# Substitutions in an antibody Fv against a Corynebacterium ImmA/IrrE family metallo-endopeptidase

A surface that mixes arginines and aspartates with aromatic and aliphatic side chains asks a binder to cover nonpolar patches without leaving buried charges unpaired. This site on an ImmA/IrrE family metallo-endopeptidase from Corynebacterium posed that problem for an antibody Fv. All structures and binding outcomes were computed, not measured.

Target sequence: MITNPDLARLAESMGVRLQRHDGGPKGLYFDDTRTISTRRGLTIAEYRSTLAHELAHAHYRDVPCRDPVRHARQERRADRWAARLLLDGVDVAGALQWHNHHRAPAAHDLEVTHHLLDTYLNMARTGLSTT

Starting Fv: VH: EVQLVQSGAEVKKPGESLKISCKGSGYFFSNERIGWVRQMPGKGLEWMGIILPANSKTRYSPSFQGQVTISADKSITTAYLQWSSLKASDTAMYYCARNLGFLIAGLQHWGQGTLVTVSS VL: DIVMTQTPLSSPVTLGQPASISCRSSQSAVDEFGDTKFYWLQQRPGQPPRLLIYEVSIRASGVPDRFSGSGAGTDFTLKISRVEAEDVGVYYCMQGVQRPITFGGGTKVEIK

Predicted starting complex, target first:
């Protein structure tokens, strides 16, 4: 399982600066400065999932988009990227089986949000290669 | 700094076995895919296959299925490419590459290459 | 398998002049989510390949802005706005939309 120090090292290798903020959205990405800001007070699962999501925007060099359709596409692409980053090679099936296929407690044990776990499972169900 | 360091050049005879290595450093080896690429003398690039070291899940190009074995040892951050019986047609440069054509493609890195020469 | 066809095979260019390389895939490089898994690599003489462009048009880290990628579906182009001496080498297109991953035959850029 990729750790918080590993995520920080990944950000550094991508030329991405990390900072924190109070209030507002869980995460922000500023492509002009390649800076990610995460809200203080997030749970471990929220922080990991938010940081991975914002790193996806850095990977794709995403910029703000006024078109709601294109914005939604950027967000879904970022979710898919983040889900693979955090969950590829992890025993997701084992975590689900342990929790009788209840996703919320499985996501908690996997240290990701329920939303990110759902994203990952939807990719596997549609036959998207995880390799 | 991310590095993929491959084992040195090899000179072999047909029928001999060989295992070449690709040692990664400066990244989380287990969660990043390692691919192998062949470049025959004076020719282009050919994808041989890929491994995810975390679970050793491996995929081969149909042209190389059964011809080579791709493996990894995550405890020493090393991927391997091996032949049980080399042929003269295996003479080529072999590259390992991190994240070739996959999720973190923008962080793609290549090893320096291992020249394998197979001749009688 | 997806066949990647590059043209030209050789591109001799005067220093400071532009170069343009085309690649056509036999099938779409667009995946089921609408993302285009298309890449450009550079191989300088005596060196391993390196990534130049990913996702059609995004420059990899450290790649100068004189390199640009464009295209859609099955037709893609790499442009070098002003060729420099260090740009000599072989350029390959690559698709990652389906296995096996396949490469174009290469385009040799050289100074004339």
């Amino acid at each position: 399982m990729i750790t918080n120090p590993d995520l920080a090292r990944l950000a550094e290798s991508m030329g991405v600066r990390l900072q924190r903020h109070d209030g507002g959205p869980k995460g922000l990405y500023f492509d002009d400065t390649r800076t990610i800001s995460t809200r203080r007070g997030l749970t471990i699962a929220e922080y990991r999932s938010t940081l991975a999501h914002e790193l996806a925007h850095a990977h794709y060099r995403d910029v703000p988009c006024r078109d709601p359709v294109r914005h939604a596409r950027q967000e879904r692409r970022a979710d898919r990227w983040a889900a693979r980053l955090l969950l590829d090679g992890v025993d997701v099936a084992g975590a689900l089986q342990w929790h009788n296929h209840h996703r919320a407690p499985a996501a908690h044990d996997l240290e990701v949000t329920h939303h990110l776990l759902d994203t990952y499972l939807n990719m596997a169900r549609t036959g998207l290669s995880t390799t | 700094e991310v590095q993929l360091v491959q084992s040195g050049a090899e000179v072999k005879k047909p029928g001999e076995s060989l295992k070449i290595s690709c040692k990664g450093s400066g990244y989380f080896f287990s969660n990043e895919r390692i691919g192998w690429v062949r470049q025959m003398p004076g020719k282009g690039l050919e994808w041989m296959g890929i491994i995810l070291p975390a679970n050793s899940k491996t995929r081969y190009s149909p042209s190389f299925q059964g011809q080579v074995t791709i493996s990894a040892d995550k405890s020493i951050t090393t991927a391997y490419l091996q032949w049980s019986s080399l042929k003269a047609s295996d003479t080529a440069m072999y590259y390992c590459a991190r994240n070739l054509g996959f999720l973190i493609a923008g962080l793609q890195h290549w090893g320096q290459g291992t020249l394998v020469t197979v001749s009688s | 398998d997806i066949v990647m066809t590059q043209t030209p095979l050789s591109s001799p260019v005067t220093l400071g002049q532009p170069a343009s390389i085309s690649c056509r895939s036999s099938q779409s490089a667009v995946d089921e989510f609408g993302d285009t898994k298309f890449y450009w690599l550079q191989q300088r003489p005596g060196q391993p390949p390196r990534l130049l462009i990913y996702e059609v048009s995004i420059r990899a880290s450290g790649v100068p802005d004189r390199f640009s990628g464009s295209g859609a579906g099955t037709d893609f182009t790499l442009k070098i706005s002003r060729v420099e001496a260090e740009d000599v080498g072989v350029y390959y297109c690559m698709q990652g939309v389906q296995r096996p991953i396949t490469f174009g035959g290469g385009t040799k850029v050289e100074i004339k």

HC and LC mark the binder's heavy and light chains, each numbered sequentially rather than by an antibody scheme. Each variant was made from, and compared with, the best design at that point, called the parent.

## HC G101P

Given HC G101P, predicted binding improved, and the substitution was carried forward. Neither residue at this CDR-H3 position made lasting contact with the target, so proline may have acted by restricting the loop. Elsewhere, HC Tyr27 and Phe29 replaced HC Phe28 against target Asp6, and LC Asp35 lost its salt bridge to target Arg77.

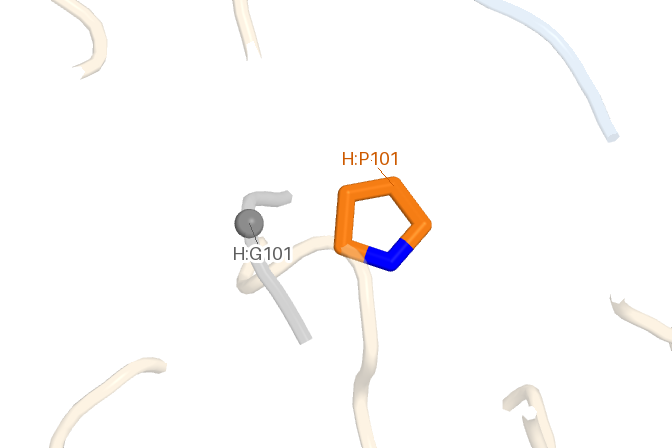
HC G101P, with the old residue gray and the new orange; target residues, blue in close-ups, are too distant to be drawn here. Throughout, dashed lines are the polar contacts of just the one model drawn; the text follows the consensus of the predictions, so the two can differ.

## LC D35W

When LC D35W entered CDR-L1, predicted affinity fell sharply, and the parent was retained. LC Asp35 had rested against target Arg77 and formed a salt bridge with target Arg80. The variant could not be placed reliably, but a bulky, neutral indole plausibly suited this basic patch poorly.

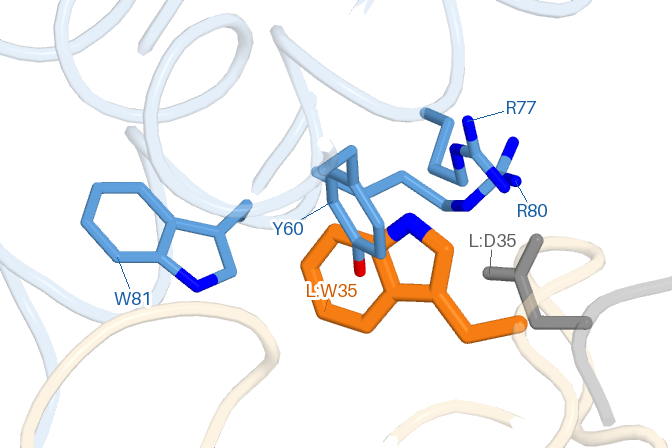
LC D35W on the parent's pose, with target Tyr60, Arg77, Arg80 and Trp81.

## HC F28W

HC F28W registered as a large predicted regression and was dropped. In the parent, this CDR-H1 phenylalanine had no persistent target contact, and the variant's pose was uncertain, so the contacts did not explain the loss.

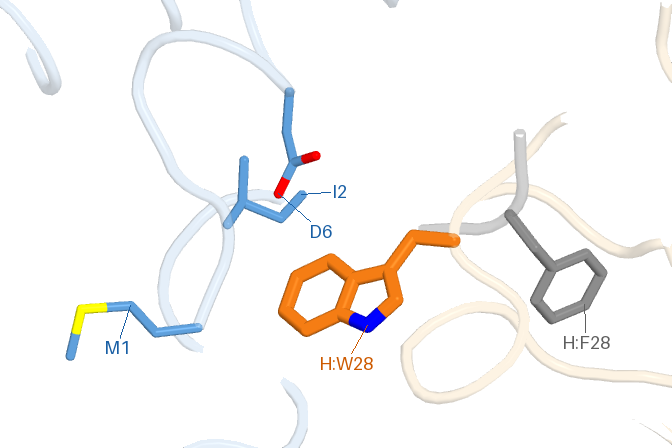
HC F28W on the parent's pose, with target Met1, Ile2 and Asp6.

## HC F29L and LC E32R

Once HC F29L and LC E32R were made, the parent was outperformed in the model, and both were kept. In CDR-H1, HC Phe29 had lain against target Asp6, Arg9 and Leu10; the smaller leucine exchanged Arg9 for the nonpolar Ile2. In CDR-L1, LC Glu32 had hydrogen-bonded to target Thr126 and touched Leu128; arginine lay against both and bonded to the Thr126 backbone. Aliphatic packing or arginine's long reach as a donor could have helped, but neither substitution was tested alone.

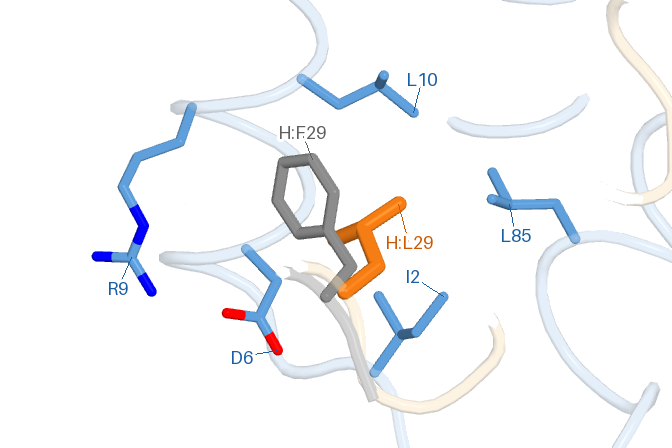
HC F29L, with target Ile2, Asp6, Arg9, Leu10 and Leu85.

## HC R33S

The HC R33S variant was expected to bind far more weakly than the parent and was discarded. HC Arg33 in CDR-H1 had formed a salt bridge with target Asp88 and a hydrogen bond to the target Thr130 backbone. Serine, presumably too short to span the gap and lacking the charge, kept neither, and the Fv moved on the target.

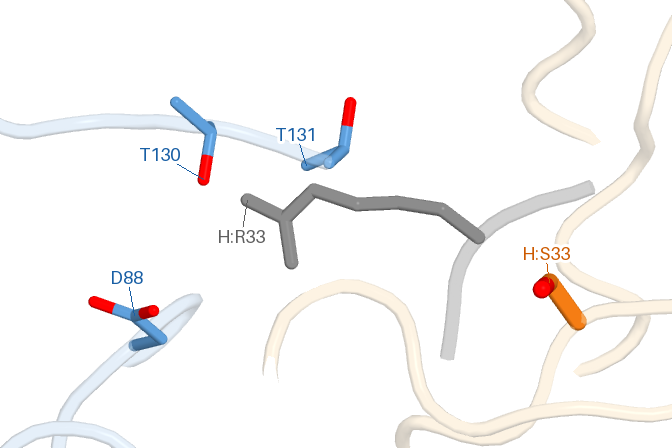
HC R33S, with target Asp88, Thr130 and Thr131.

## HC L100I and LC D35L

With HC L100I and LC D35L applied, modelled binding was greatly reduced, and neither was kept. HC Leu100 in CDR-H3 had only grazed target Leu10, whereas LC Asp35 had paired with target Arg80. No dependable pose emerged. Loss of the carboxylate was the likelier cause, although the effects were not separated.

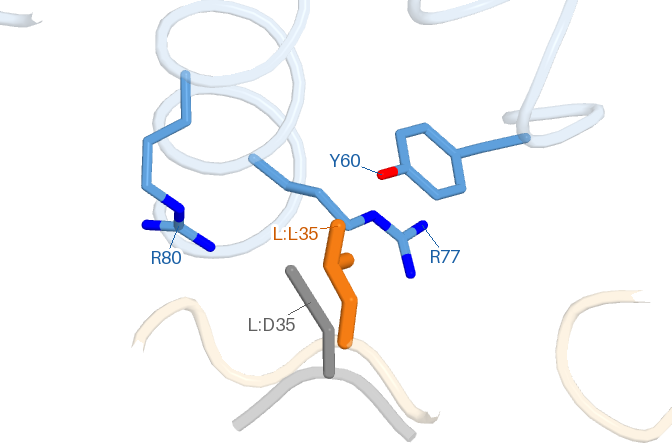
LC D35L on the parent's pose, with target Tyr60, Arg77 and Arg80.

## LC F33Y

Given LC F33Y, predicted binding was essentially unaltered, and the parent stood. LC Phe33 in CDR-L1 had contacted target Arg80 and Met123, while tyrosine retained only Arg80. Either ring apparently offered that arginine a suitable surface.

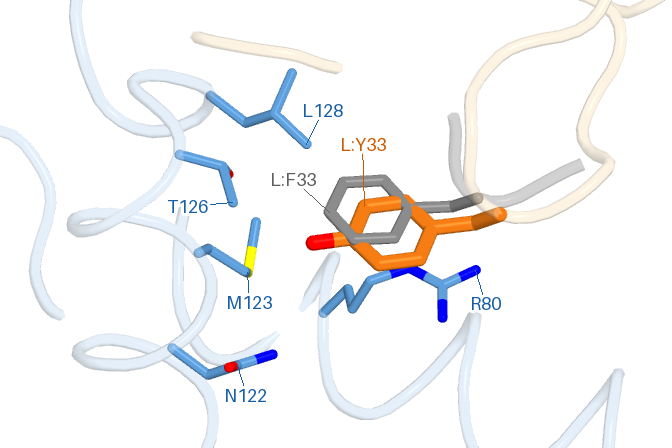
LC F33Y, with target Arg80, Asn122, Met123, Thr126 and Leu128.

## HC L52K and HC L103P

When HC L52K and HC L103P were introduced, computed affinity dropped steeply, and both were rejected. HC position 52 in CDR-H2 had no stable target contact with either side chain. In CDR-H3, HC Leu103 had touched target His59, whereas proline met target Trp81 in an altered pose lacking the salt bridge between HC Arg33 and target Asp88. The added charge, the constrained backbone or both could have been responsible.

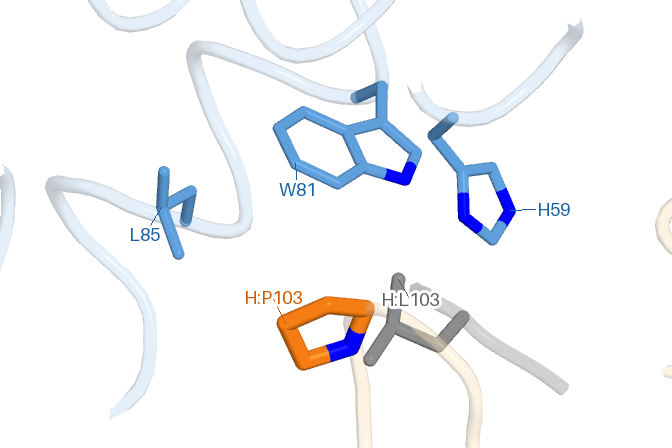
HC L103P, with target His59, Trp81 and Leu85.

## HC T58S

HC T58S registered no appreciable change in predicted binding and was not adopted. The CDR-H2 threonine had merely brushed target Thr131, and serine held no contact, suggesting that the methyl group contributed little.

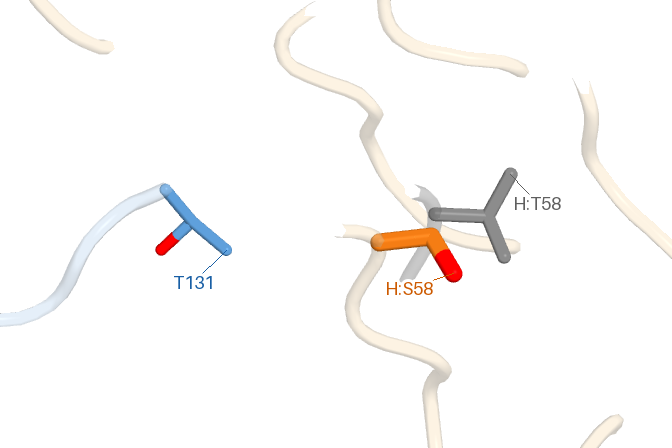
HC T58S, with target Thr131.

## HC N31K

Once HC N31K was made, the parent remained by far the better predicted binder. HC Asn31 in CDR-H1 had hydrogen-bonded to the backbone of target Leu85. Lysine bonded to the target Asp88 backbone instead, and the Fv repositioned, separating HC Tyr27 from target Asp6 and HC Leu29 from target Ile2. The short, neutral amide probably fitted this spacing better.

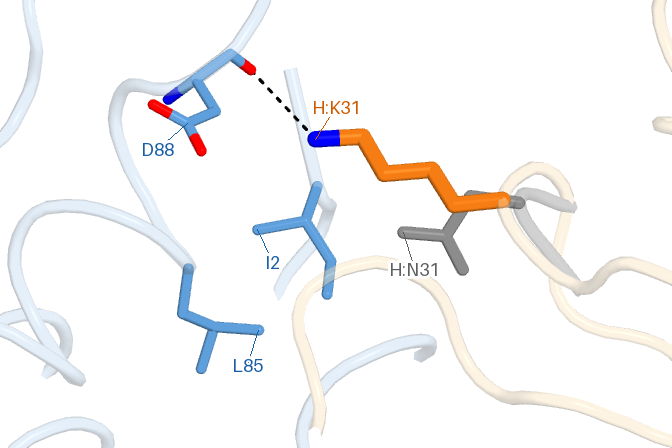
HC N31K, with the parent laid onto the variant's pose beside target Ile2, Leu85 and Asp88.

## HC R59K and LC D35L

The variant carrying HC R59K and LC D35L was expected to bind much more weakly and was set aside. HC Arg59 in CDR-H2 had hydrogen-bonded to target Ser129 and lain against Thr131. Lysine preserved the charge with less reach, while LC Leu35 could not form a salt bridge with target Arg80. The pose was unresolved, and the lysine's share of the loss remained unknown.

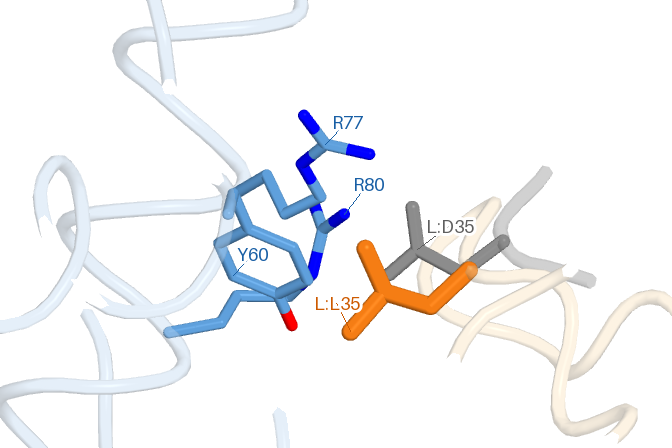
LC D35L on the parent's pose, near target Tyr60, Arg77 and Arg80.

## LC R32N and LC D35W

With LC R32N and LC D35W applied, predicted binding was severely reduced, and the parent was kept. LC Asn32 lost the arginine's bond to the target Thr126 backbone and only skimmed target Gly127 through Thr130. In a displaced pose, LC Trp35 hydrogen-bonded to target Tyr60 and contacted target Arg80, Trp81, Arg84 and Met123. This broad packing apparently did not compensate for the interactions lost, including the Arg80 salt bridge.

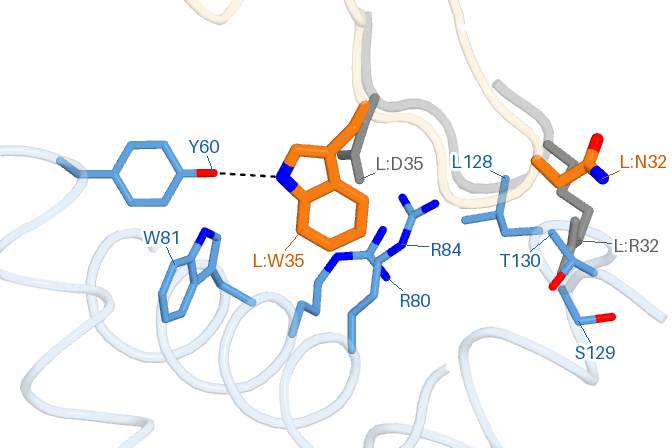
LC R32N and LC D35W, with the parent laid onto the variant's pose beside target Tyr60, Arg80, Trp81, Arg84 and Leu128 through Thr130.

## HC S30M

Given HC S30M, the model expected about the same binding, so serine stayed. HC Ser30 in CDR-H1 had lightly touched target Met1 and Ile2. Methionine found no lasting partner for its longer side chain, although neighbouring HC Asn31 gained contact with target Asp88.

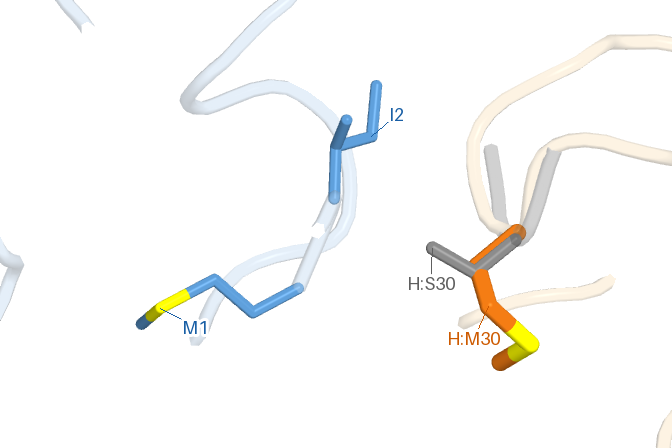
HC S30M, with target Met1 and Ile2.

## HC P53F

When HC P53F was put into CDR-H2, predicted affinity rose, and the variant became the parent. Neither residue consistently touched the target, but HC Ile50 gained contact with target Thr131 and HC Ala54 with target Gly89. Replacing proline may have let the loop settle closer, even though HC Arg33 also approached the like-charged target Arg84.

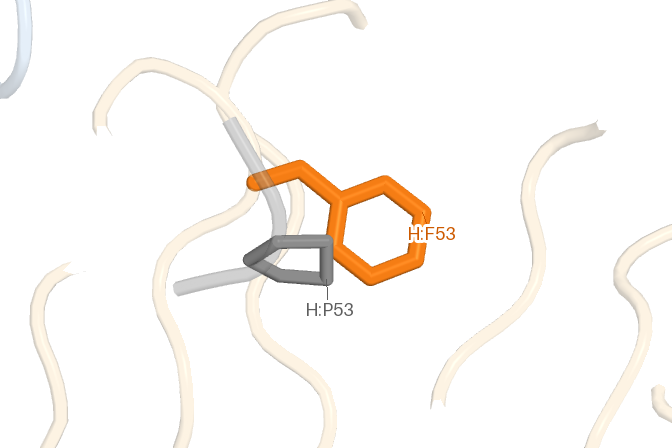
HC P53F, with no target residue near enough to be drawn.

## HC F102G

HC F102G registered as roughly level with the parent in predicted binding and was not retained. The CDR-H3 phenylalanine had lacked a regular target partner, and glycine only grazed target Trp81, Arg84 and Leu85. HC Ile104 replaced HC Leu103 against target Arg84, so the loop seemed able to accommodate losing the ring.

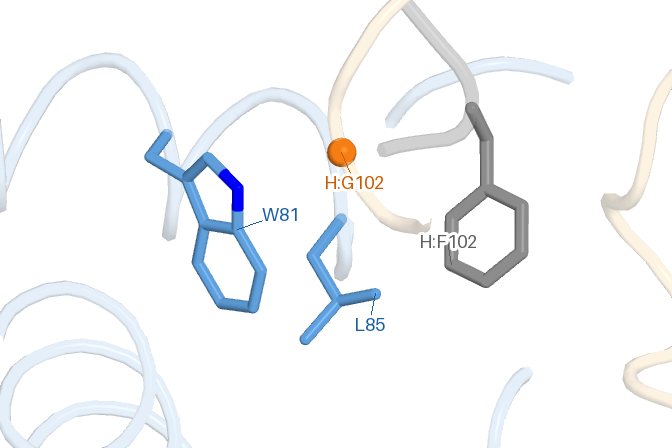
HC F102G, with the parent laid onto the variant's pose beside target Trp81 and Leu85.

## HC L103S and LC F33Y

Once HC L103S and LC F33Y were made, the parent was the better predicted binder and was retained. HC Leu103 had leaned on target Arg84, a contact that the small, polar serine lost. LC Tyr33 kept phenylalanine's contact with target Arg80 but not Met123 or Leu128. LC F33Y alone had been neutral, which pointed toward HC L103S, although that test used an earlier parent.

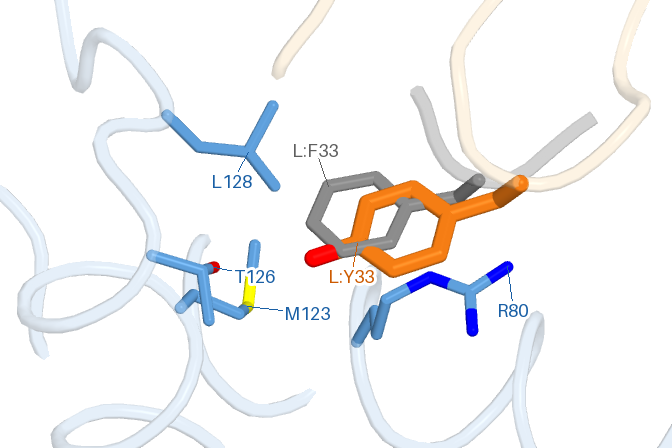
LC F33Y, with target Arg80, Met123, Thr126 and Leu128.

## The final design and the target's preferences

The best design combined HC F29L, HC P53F, HC G101P and LC E32R, and was predicted to bind far better than the starting Fv, with a confidently modelled interface.

Final Fv: VH: EVQLVQSGAEVKKPGESLKISCKGSGYFLSNERIGWVRQMPGKGLEWMGIILFANSKTRYSPSFQGQVTISADKSITTAYLQWSSLKASDTAMYYCARNLPFLIAGLQHWGQGTLVTVSS VL: DIVMTQTPLSSPVTLGQPASISCRSSQSAVDRFGDTKFYWLQQRPGQPPRLLIYEVSIRASGVPDRFSGSGAGTDFTLKISRVEAEDVGVYYCMQGVQRPITFGGGTKVEIK

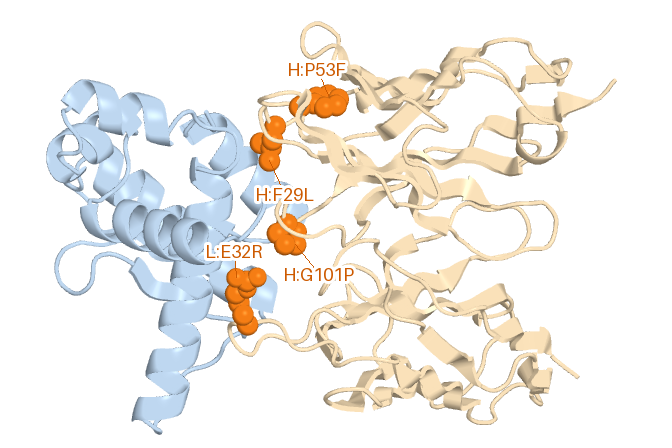
The final complex, with the target pale blue, the binder pale orange and side chains that differ from the start as orange spheres.

The predictions favored complementary charges: a carboxylate at LC position 35 facing target Arg77 and Arg80, and arginine at HC position 33 linking target Asp88 to the Thr130 backbone. They also favored a short amide at HC position 31 for the target Leu85 backbone. Less directly, paired substitutions supported HC Leu29 against target Ile2, LC Arg32 at target Thr126 and HC Leu103 against target Arg84. Either aromatic ring tested at LC position 33 served beside target Arg80.

Away from direct contact, the predictions preferred HC Pro101 and HC Phe53, possibly for their effects on loop shape, and were indifferent to the changes tried at HC positions 30, 58 and 102. They argued against replacing LC Asp35 with a hydrophobic residue, shortening HC Arg33 to serine, lengthening HC Asn31 to lysine, or enlarging HC Phe28 to tryptophan.